# Mutating an antibody Fv against a thiamine-binding domain protein

The target was the thiamine-binding protein domain-containing protein from Cyanobacteria bacterium HKST-UBA01.

Target sequence: MKVIADISIVPMGAGPSVSKYVKIAHKILVDADLNARLCPYGTVVEGEYDDVAQAIKQAMQSVFDAGIQRVTMTIKMGARTDKEQTAQDKIDAVLKD

Starting Fv, numbered sequentially along each chain: VH: EVQLQQSGAELVRPGASVKLSCTTSGFTFTKYSMHWVKQRPEQGLEWIGRLNLLFRTIKYDPKFQGKATITVDTSSNTAYLHLSSLTSEDTAVYYCDGEHLIEIVTYWGPGTSVTVSS VL: DIVMTQSPSSLTVTTGEKVTMTCKSSQSDYLSEFLDDFVTWYQQKPGQSPKLLIYWASERFSGVPDRFTGSGSGTDFTLSISGVQAEDLAVYYCQNYFNAIPTFGAGTKLELK

All structures and binding effects here were computed, not measured.

## Heavy-chain lysine 59 to tyrosine

Lys59, in CDR-H2, grazed the target's Asp33. Tyrosine was predicted to make a looser binder than the incumbent, the best design so far, which here was the starting Fv. The ring packed against Asp33, but heavy-chain Thr57 traded its hydrogen bond to the target's Asp31 backbone for one to Asp33, perhaps a poor exchange.

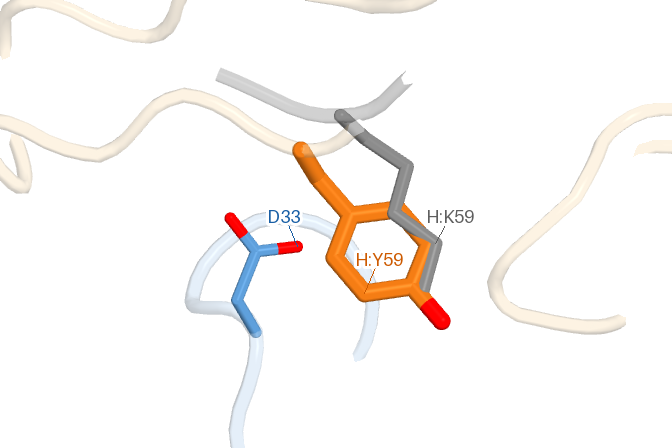
Heavy-chain lysine 59 to tyrosine beside target Asp33, with the old side chain gray, the new one orange and the target blue. Only one of the repeated predictions is pictured each time, with dashes for its possible hydrogen bonds; some don't hold up in repeat predictions, and the text doesn't count them.

## Heavy-chain threonine 57 to lysine and leucine 101 to tryptophan

Besides bonding to the Asp31 backbone, Thr57 touched target Ala32 and Asp33, while Leu101 in CDR-H3 rested on target Ile28. Predicted affinity came out behind the incumbent's. Lysine formed a salt bridge with target Asp51 and tryptophan added contact with target Gln58, but the backbone bond disappeared. Either mutation could have been responsible.

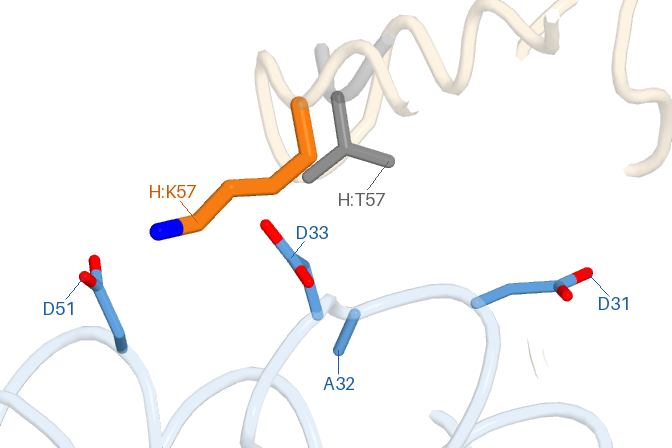
Heavy-chain threonine 57 to lysine, with target Asp31, Ala32, Asp33 and Asp51.

## Heavy-chain leucine 54 to serine and light-chain phenylalanine 34 to leucine

Leu54 in CDR-H2 lay against target Gln58, and Phe34 in CDR-L1 against target Leu38. The modelled effect on binding was unfavorable. Serine hydrogen-bonded to Gln58, while the new leucine only brushed target Pro40. The smaller side chains may have surrendered more packing than a hydrogen bond could repay.

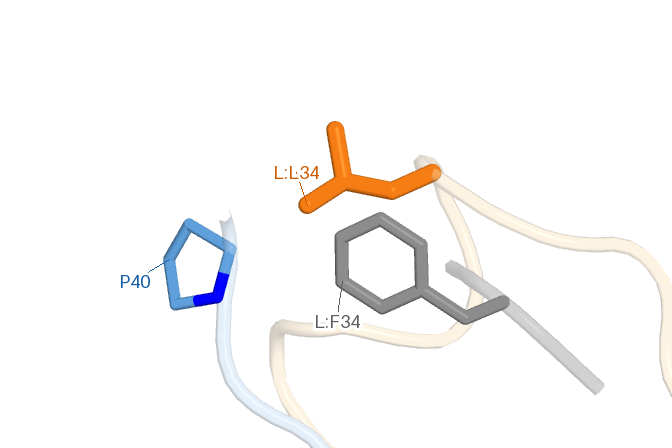
Light-chain phenylalanine 34 to leucine near target Pro40, with the old binder overlaid on the new pose.

## Light-chain aspartate 37 to asparagine

Asp37 in CDR-L1 formed a salt bridge with target Lys23. Its neutral counterpart was predicted to bind neither more tightly nor more loosely, so the incumbent stayed. Asparagine hardly reached Lys23, but neighboring light-chain Asp36 still paired with that lysine and may have covered the loss.

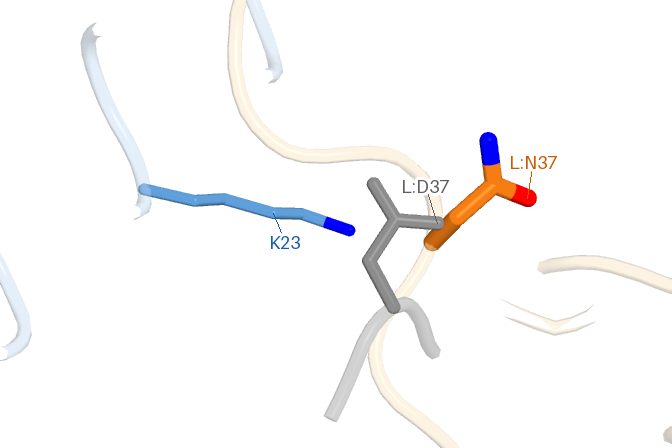
Light-chain aspartate 37 to asparagine beside target Lys23.

## Light-chain aspartate 36 to serine

Asp36 was the other acidic partner of target Lys23. The serine variant's computed affinity came out even with the incumbent's. Serine made no lasting contact, suggesting that this salt bridge was also dispensable. Exposed charge pairs often contribute little because water competes for both partners.

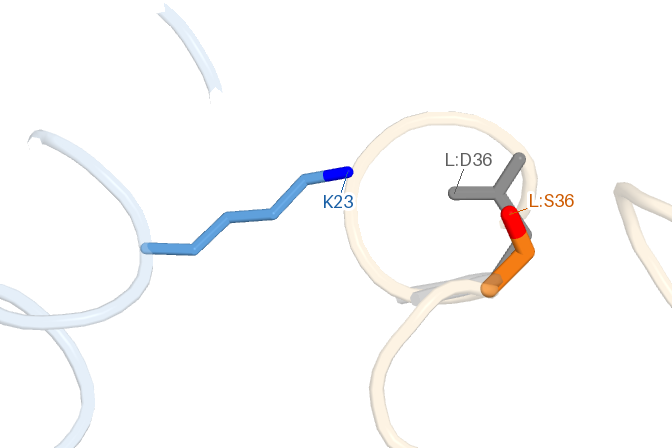
Light-chain aspartate 36 to serine beside target Lys23.

## Heavy-chain glutamate 99 to phenylalanine and light-chain aspartate 37 to proline

Glu99 in CDR-H3 formed a salt bridge with target Lys27, as Asp37 did with target Lys23. Together, the mutations had essentially no effect on predicted binding. Phenylalanine packed against Lys27, proline made no stable contact, and light-chain Asp36 also lost its salt bridge. Packing along the lysine's hydrocarbon stem may have offset the missing charge pairs.

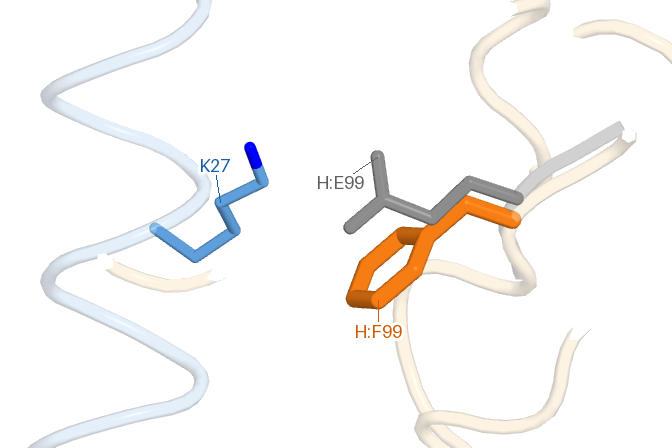
Heavy-chain glutamate 99 to phenylalanine beside target Lys27.

## Heavy-chain arginine 50 to histidine and leucine 54 to aspartate

In CDR-H2, Arg50 formed a salt bridge with target Asp31, and Leu54 touched target Gln58. The pair was predicted to make a far looser binder than the incumbent. No reliable pose emerged, so contacts could not explain why. Removing a positive charge and adding a negative one plausibly suited this acidic patch badly.

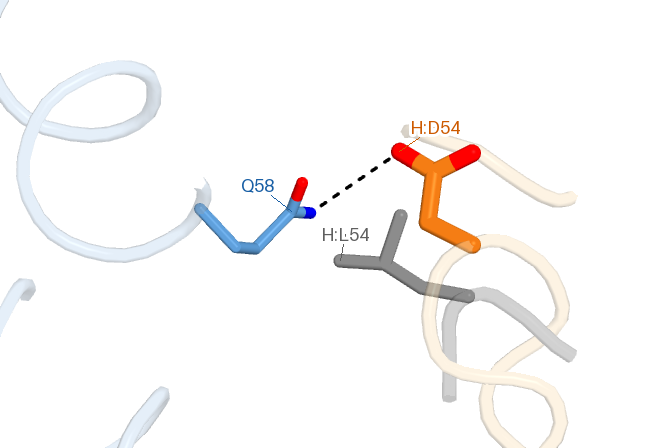
Heavy-chain leucine 54 to aspartate, with target Gln58.

## Light-chain tryptophan 56 to tyrosine

Trp56 in CDR-L2 lay across target Lys23 and Ile24. Modelled affinity fell behind the incumbent's. Tyrosine only skimmed Ile24, suggesting that this stretch of helix was better covered by tryptophan's broader ring system.

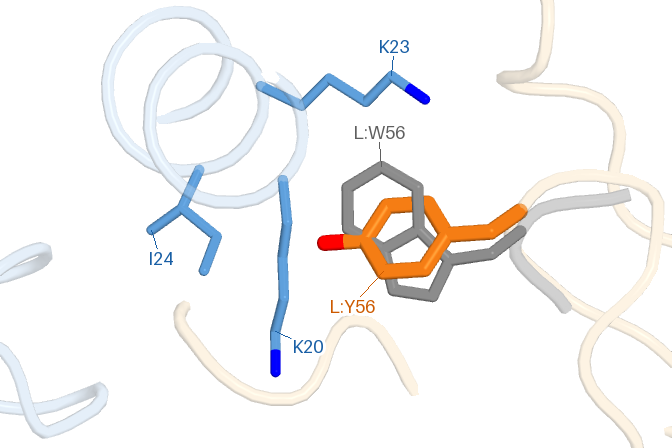
Light-chain tryptophan 56 to tyrosine, with target Lys20, Lys23 and Ile24.

## Heavy-chain asparagine 52 to aspartate and phenylalanine 55 to tryptophan

In CDR-H2, Asn52 touched target Asp31, while Phe55 nestled among the target's helical residues Ile28, Asp31, Ala32, Gln54, Ala55 and Gln58. The computed effect was strongly unfavorable, and the variant could not be placed with confidence. Repulsion from Asp31 and crowding by the larger ring were both possible causes.

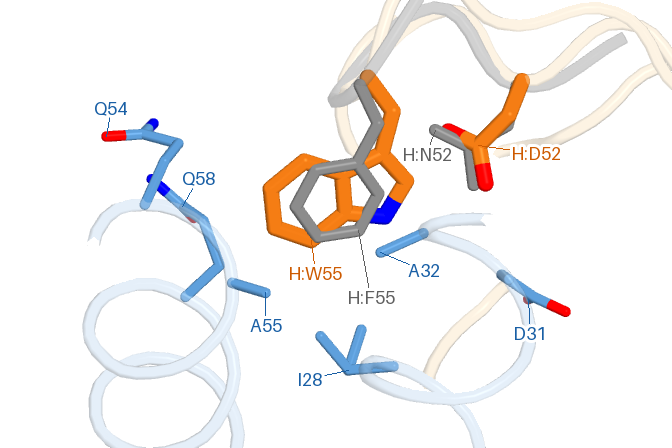
Heavy-chain asparagine 52 to aspartate and phenylalanine 55 to tryptophan, with target Ile28, Asp31, Ala32 and Gln58.

## Heavy-chain phenylalanine 55 to tyrosine

This mutation added only a hydroxyl to the ring lying among target Ile28, Ala32 and Ala55. It was predicted to loosen binding relative to the incumbent. Tyrosine kept the same neighbors, so its contacts offered little explanation. Burying a polar group without a partner may have carried a cost.

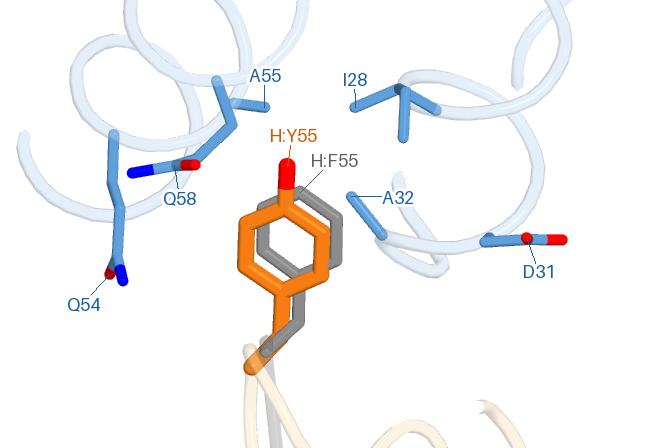
Heavy-chain phenylalanine 55 to tyrosine amid target Ile28, Asp31, Ala32, Gln54, Ala55 and Gln58.

## Heavy-chain phenylalanine 55 to glycine

Glycine removed the side chain from that same niche. Predicted affinity came out far behind the incumbent's, with no dependable pose. Lost packing and a floppier loop probably both contributed.

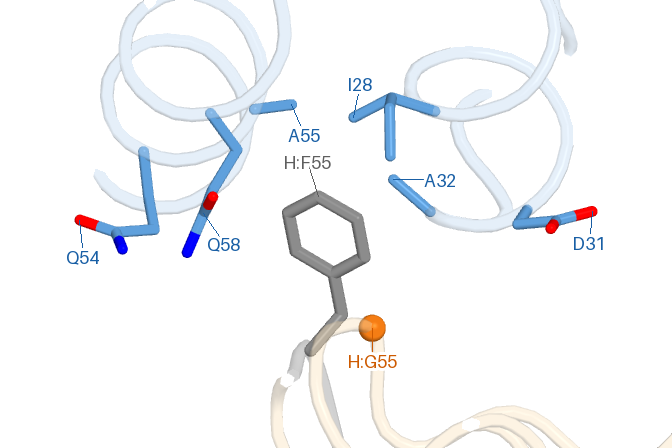
Heavy-chain phenylalanine 55 to glycine, with target Ile28, Asp31, Ala32, Gln54, Ala55 and Gln58.

## Heavy-chain leucine 54 to tyrosine and light-chain aspartate 36 to arginine

Leu54 rested on target Gln58, and Asp36 paired with target Lys23. The modelled effect was about neutral, leaving the starting Fv as incumbent. Tyrosine kept the Gln58 contact and hydrogen-bonded to target Gln54, while arginine found no consistent partner. Both changes may have been harmless, or they may have cancelled.

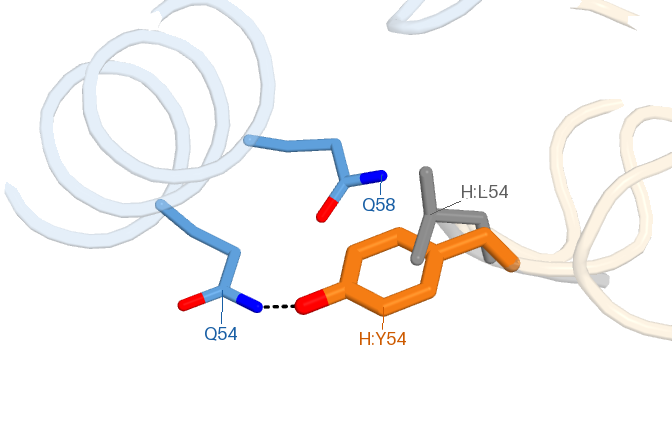
Heavy-chain leucine 54 to tyrosine beside target Gln54 and Gln58.

## Light-chain leucine 31 to glutamate

Leu31 in CDR-L1 touched Leu38 on a target strand. Glutamate was predicted to make a tighter binder, and this variant became the incumbent. It kept the Leu38 contact and added a hydrogen bond to target His26. That combination of packing stem and polar tip probably helped, even as light-chain Asp36 lost its salt bridge.

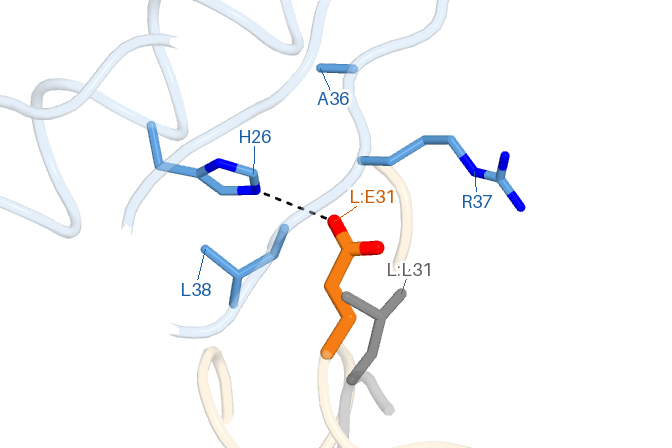
Light-chain leucine 31 to glutamate, with target His26, Ala36, Arg37 and Leu38.

## Heavy-chain leucine 54 to phenylalanine and light-chain phenylalanine 38 to arginine

In the new incumbent, Leu54 still touched target Gln58, while Phe38 in CDR-L1 lay against target Lys23 and Lys27. Computed affinity came out far behind. The new phenylalanine packed against target Gln54 and Gln58, but arginine scarcely reached Lys27. A positive charge beside those lysines seemed the likelier culprit, though neither mutation was tested alone.

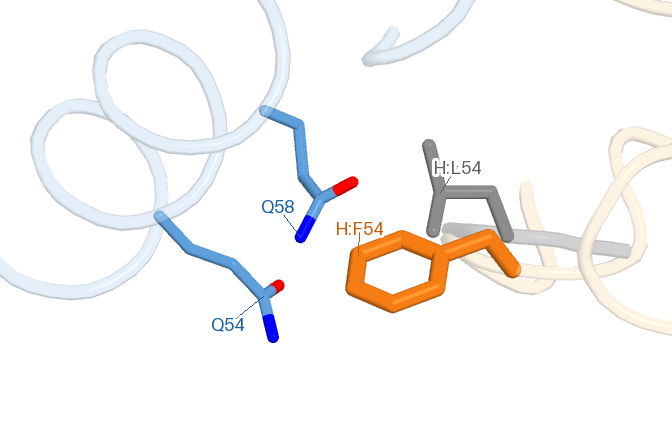
Heavy-chain leucine 54 to phenylalanine beside target Gln54 and Gln58.

## Heavy-chain threonine 57 to glutamine

Thr57 hydrogen-bonded to the target's Asp31 backbone and touched Ala32 and Asp33. The predicted effect of glutamine was strongly unfavorable. The backbone bond survived, but the packing vanished, and heavy-chain Arg50 and Asn52 lost their polar bonds to Asp31. Taken with the earlier lysine variant, this suggested that long side chains fit poorly here.

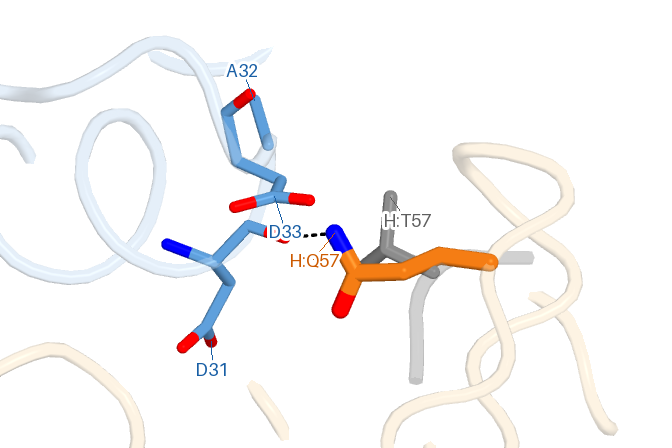
Heavy-chain threonine 57 to glutamine, with target Asp31, Ala32 and Asp33.

## Heavy-chain asparagine 52 to aspartate

In the incumbent, Asn52 both touched and hydrogen-bonded to target Asp31. Aspartate alone was predicted to make a far looser binder, and no trustworthy pose remained to inspect. Replacing a hydrogen-bond donor with a negative charge probably repelled Asp31, which would also fit the earlier double mutant.

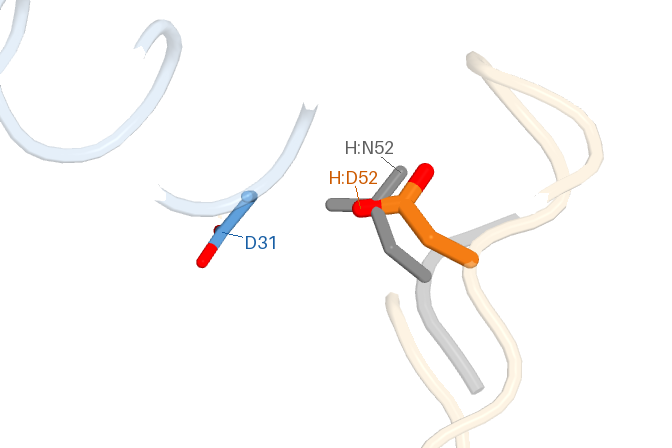
Heavy-chain asparagine 52 to aspartate, with target Asp31.

## Heavy-chain isoleucine 58 to threonine and light-chain tyrosine 97 to proline

Ile58 in CDR-H2 had no persistent target contact, while Tyr97 in CDR-L3 touched target Lys27 and hydrogen-bonded to target Asp31. Predicted affinity came out ahead of the incumbent's, and both mutations were kept.

Threonine likewise made no lasting contact, while proline's backbone hydrogen-bonded to Lys27. Light-chain Leu35 gained contact with target Val22, and light-chain Asp36 a backbone hydrogen bond with target Ser19, although light-chain Glu31 lost its bond to target His26. The light-chain loops may have settled into a better fit, but neither mutation could be credited alone.

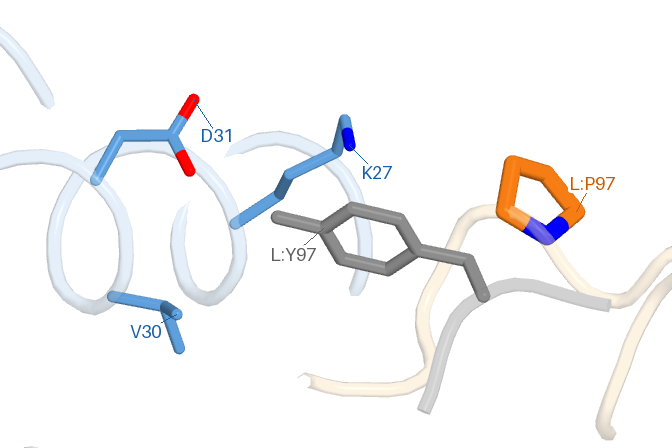
Light-chain tyrosine 97 to proline, with target Lys27, Val30 and Asp31.

## The resulting design

The best design combined light-chain leucine 31 to glutamate, light-chain tyrosine 97 to proline and heavy-chain isoleucine 58 to threonine. Its predicted binding was far better than the starting Fv's, with moderate confidence in the modelled interface.

Final sequence: VH: EVQLQQSGAELVRPGASVKLSCTTSGFTFTKYSMHWVKQRPEQGLEWIGRLNLLFRTTKYDPKFQGKATITVDTSSNTAYLHLSSLTSEDTAVYYCDGEHLIEIVTYWGPGTSVTVSS VL: DIVMTQSPSSLTVTTGEKVTMTCKSSQSDYESEFLDDFVTWYQQKPGQSPKLLIYWASERFSGVPDRFTGSGSGTDFTLSISGVQAEDLAVYYCQNPFNAIPTFGAGTKLELK

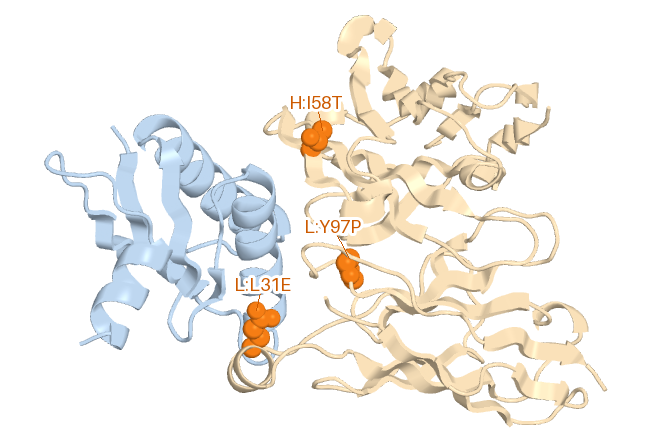
The final complex, with the target pale blue, the binder pale orange and the mutated side chains as orange spheres.

## What this target wants from a binder

The predictions favored preserving the heavy-chain cluster around target Asp31: a neutral hydrogen-bond donor at Asn52, a compact polar residue at Thr57 and probably a positive charge at Arg50. Beside them, heavy-chain Phe55 filled a niche between helices, where a plain aromatic ring fared best.

On the light chain, they favored broad aromatic faces against the helix carrying target Lys23, Ile24 and Lys27, supplied by Trp56 and probably Phe38. They also favored light-chain Glu31 beside target Leu38, and light-chain Pro97 together with heavy-chain Thr58. The salt bridges from light-chain Asp36 and Asp37 appeared expendable.

The changes to avoid, by these predictions, were negative charge facing target Asp31, long side chains at heavy-chain 57, a hydroxyl or missing ring at heavy-chain 55, a smaller ring at light-chain 56 and possibly positive charge at light-chain 38.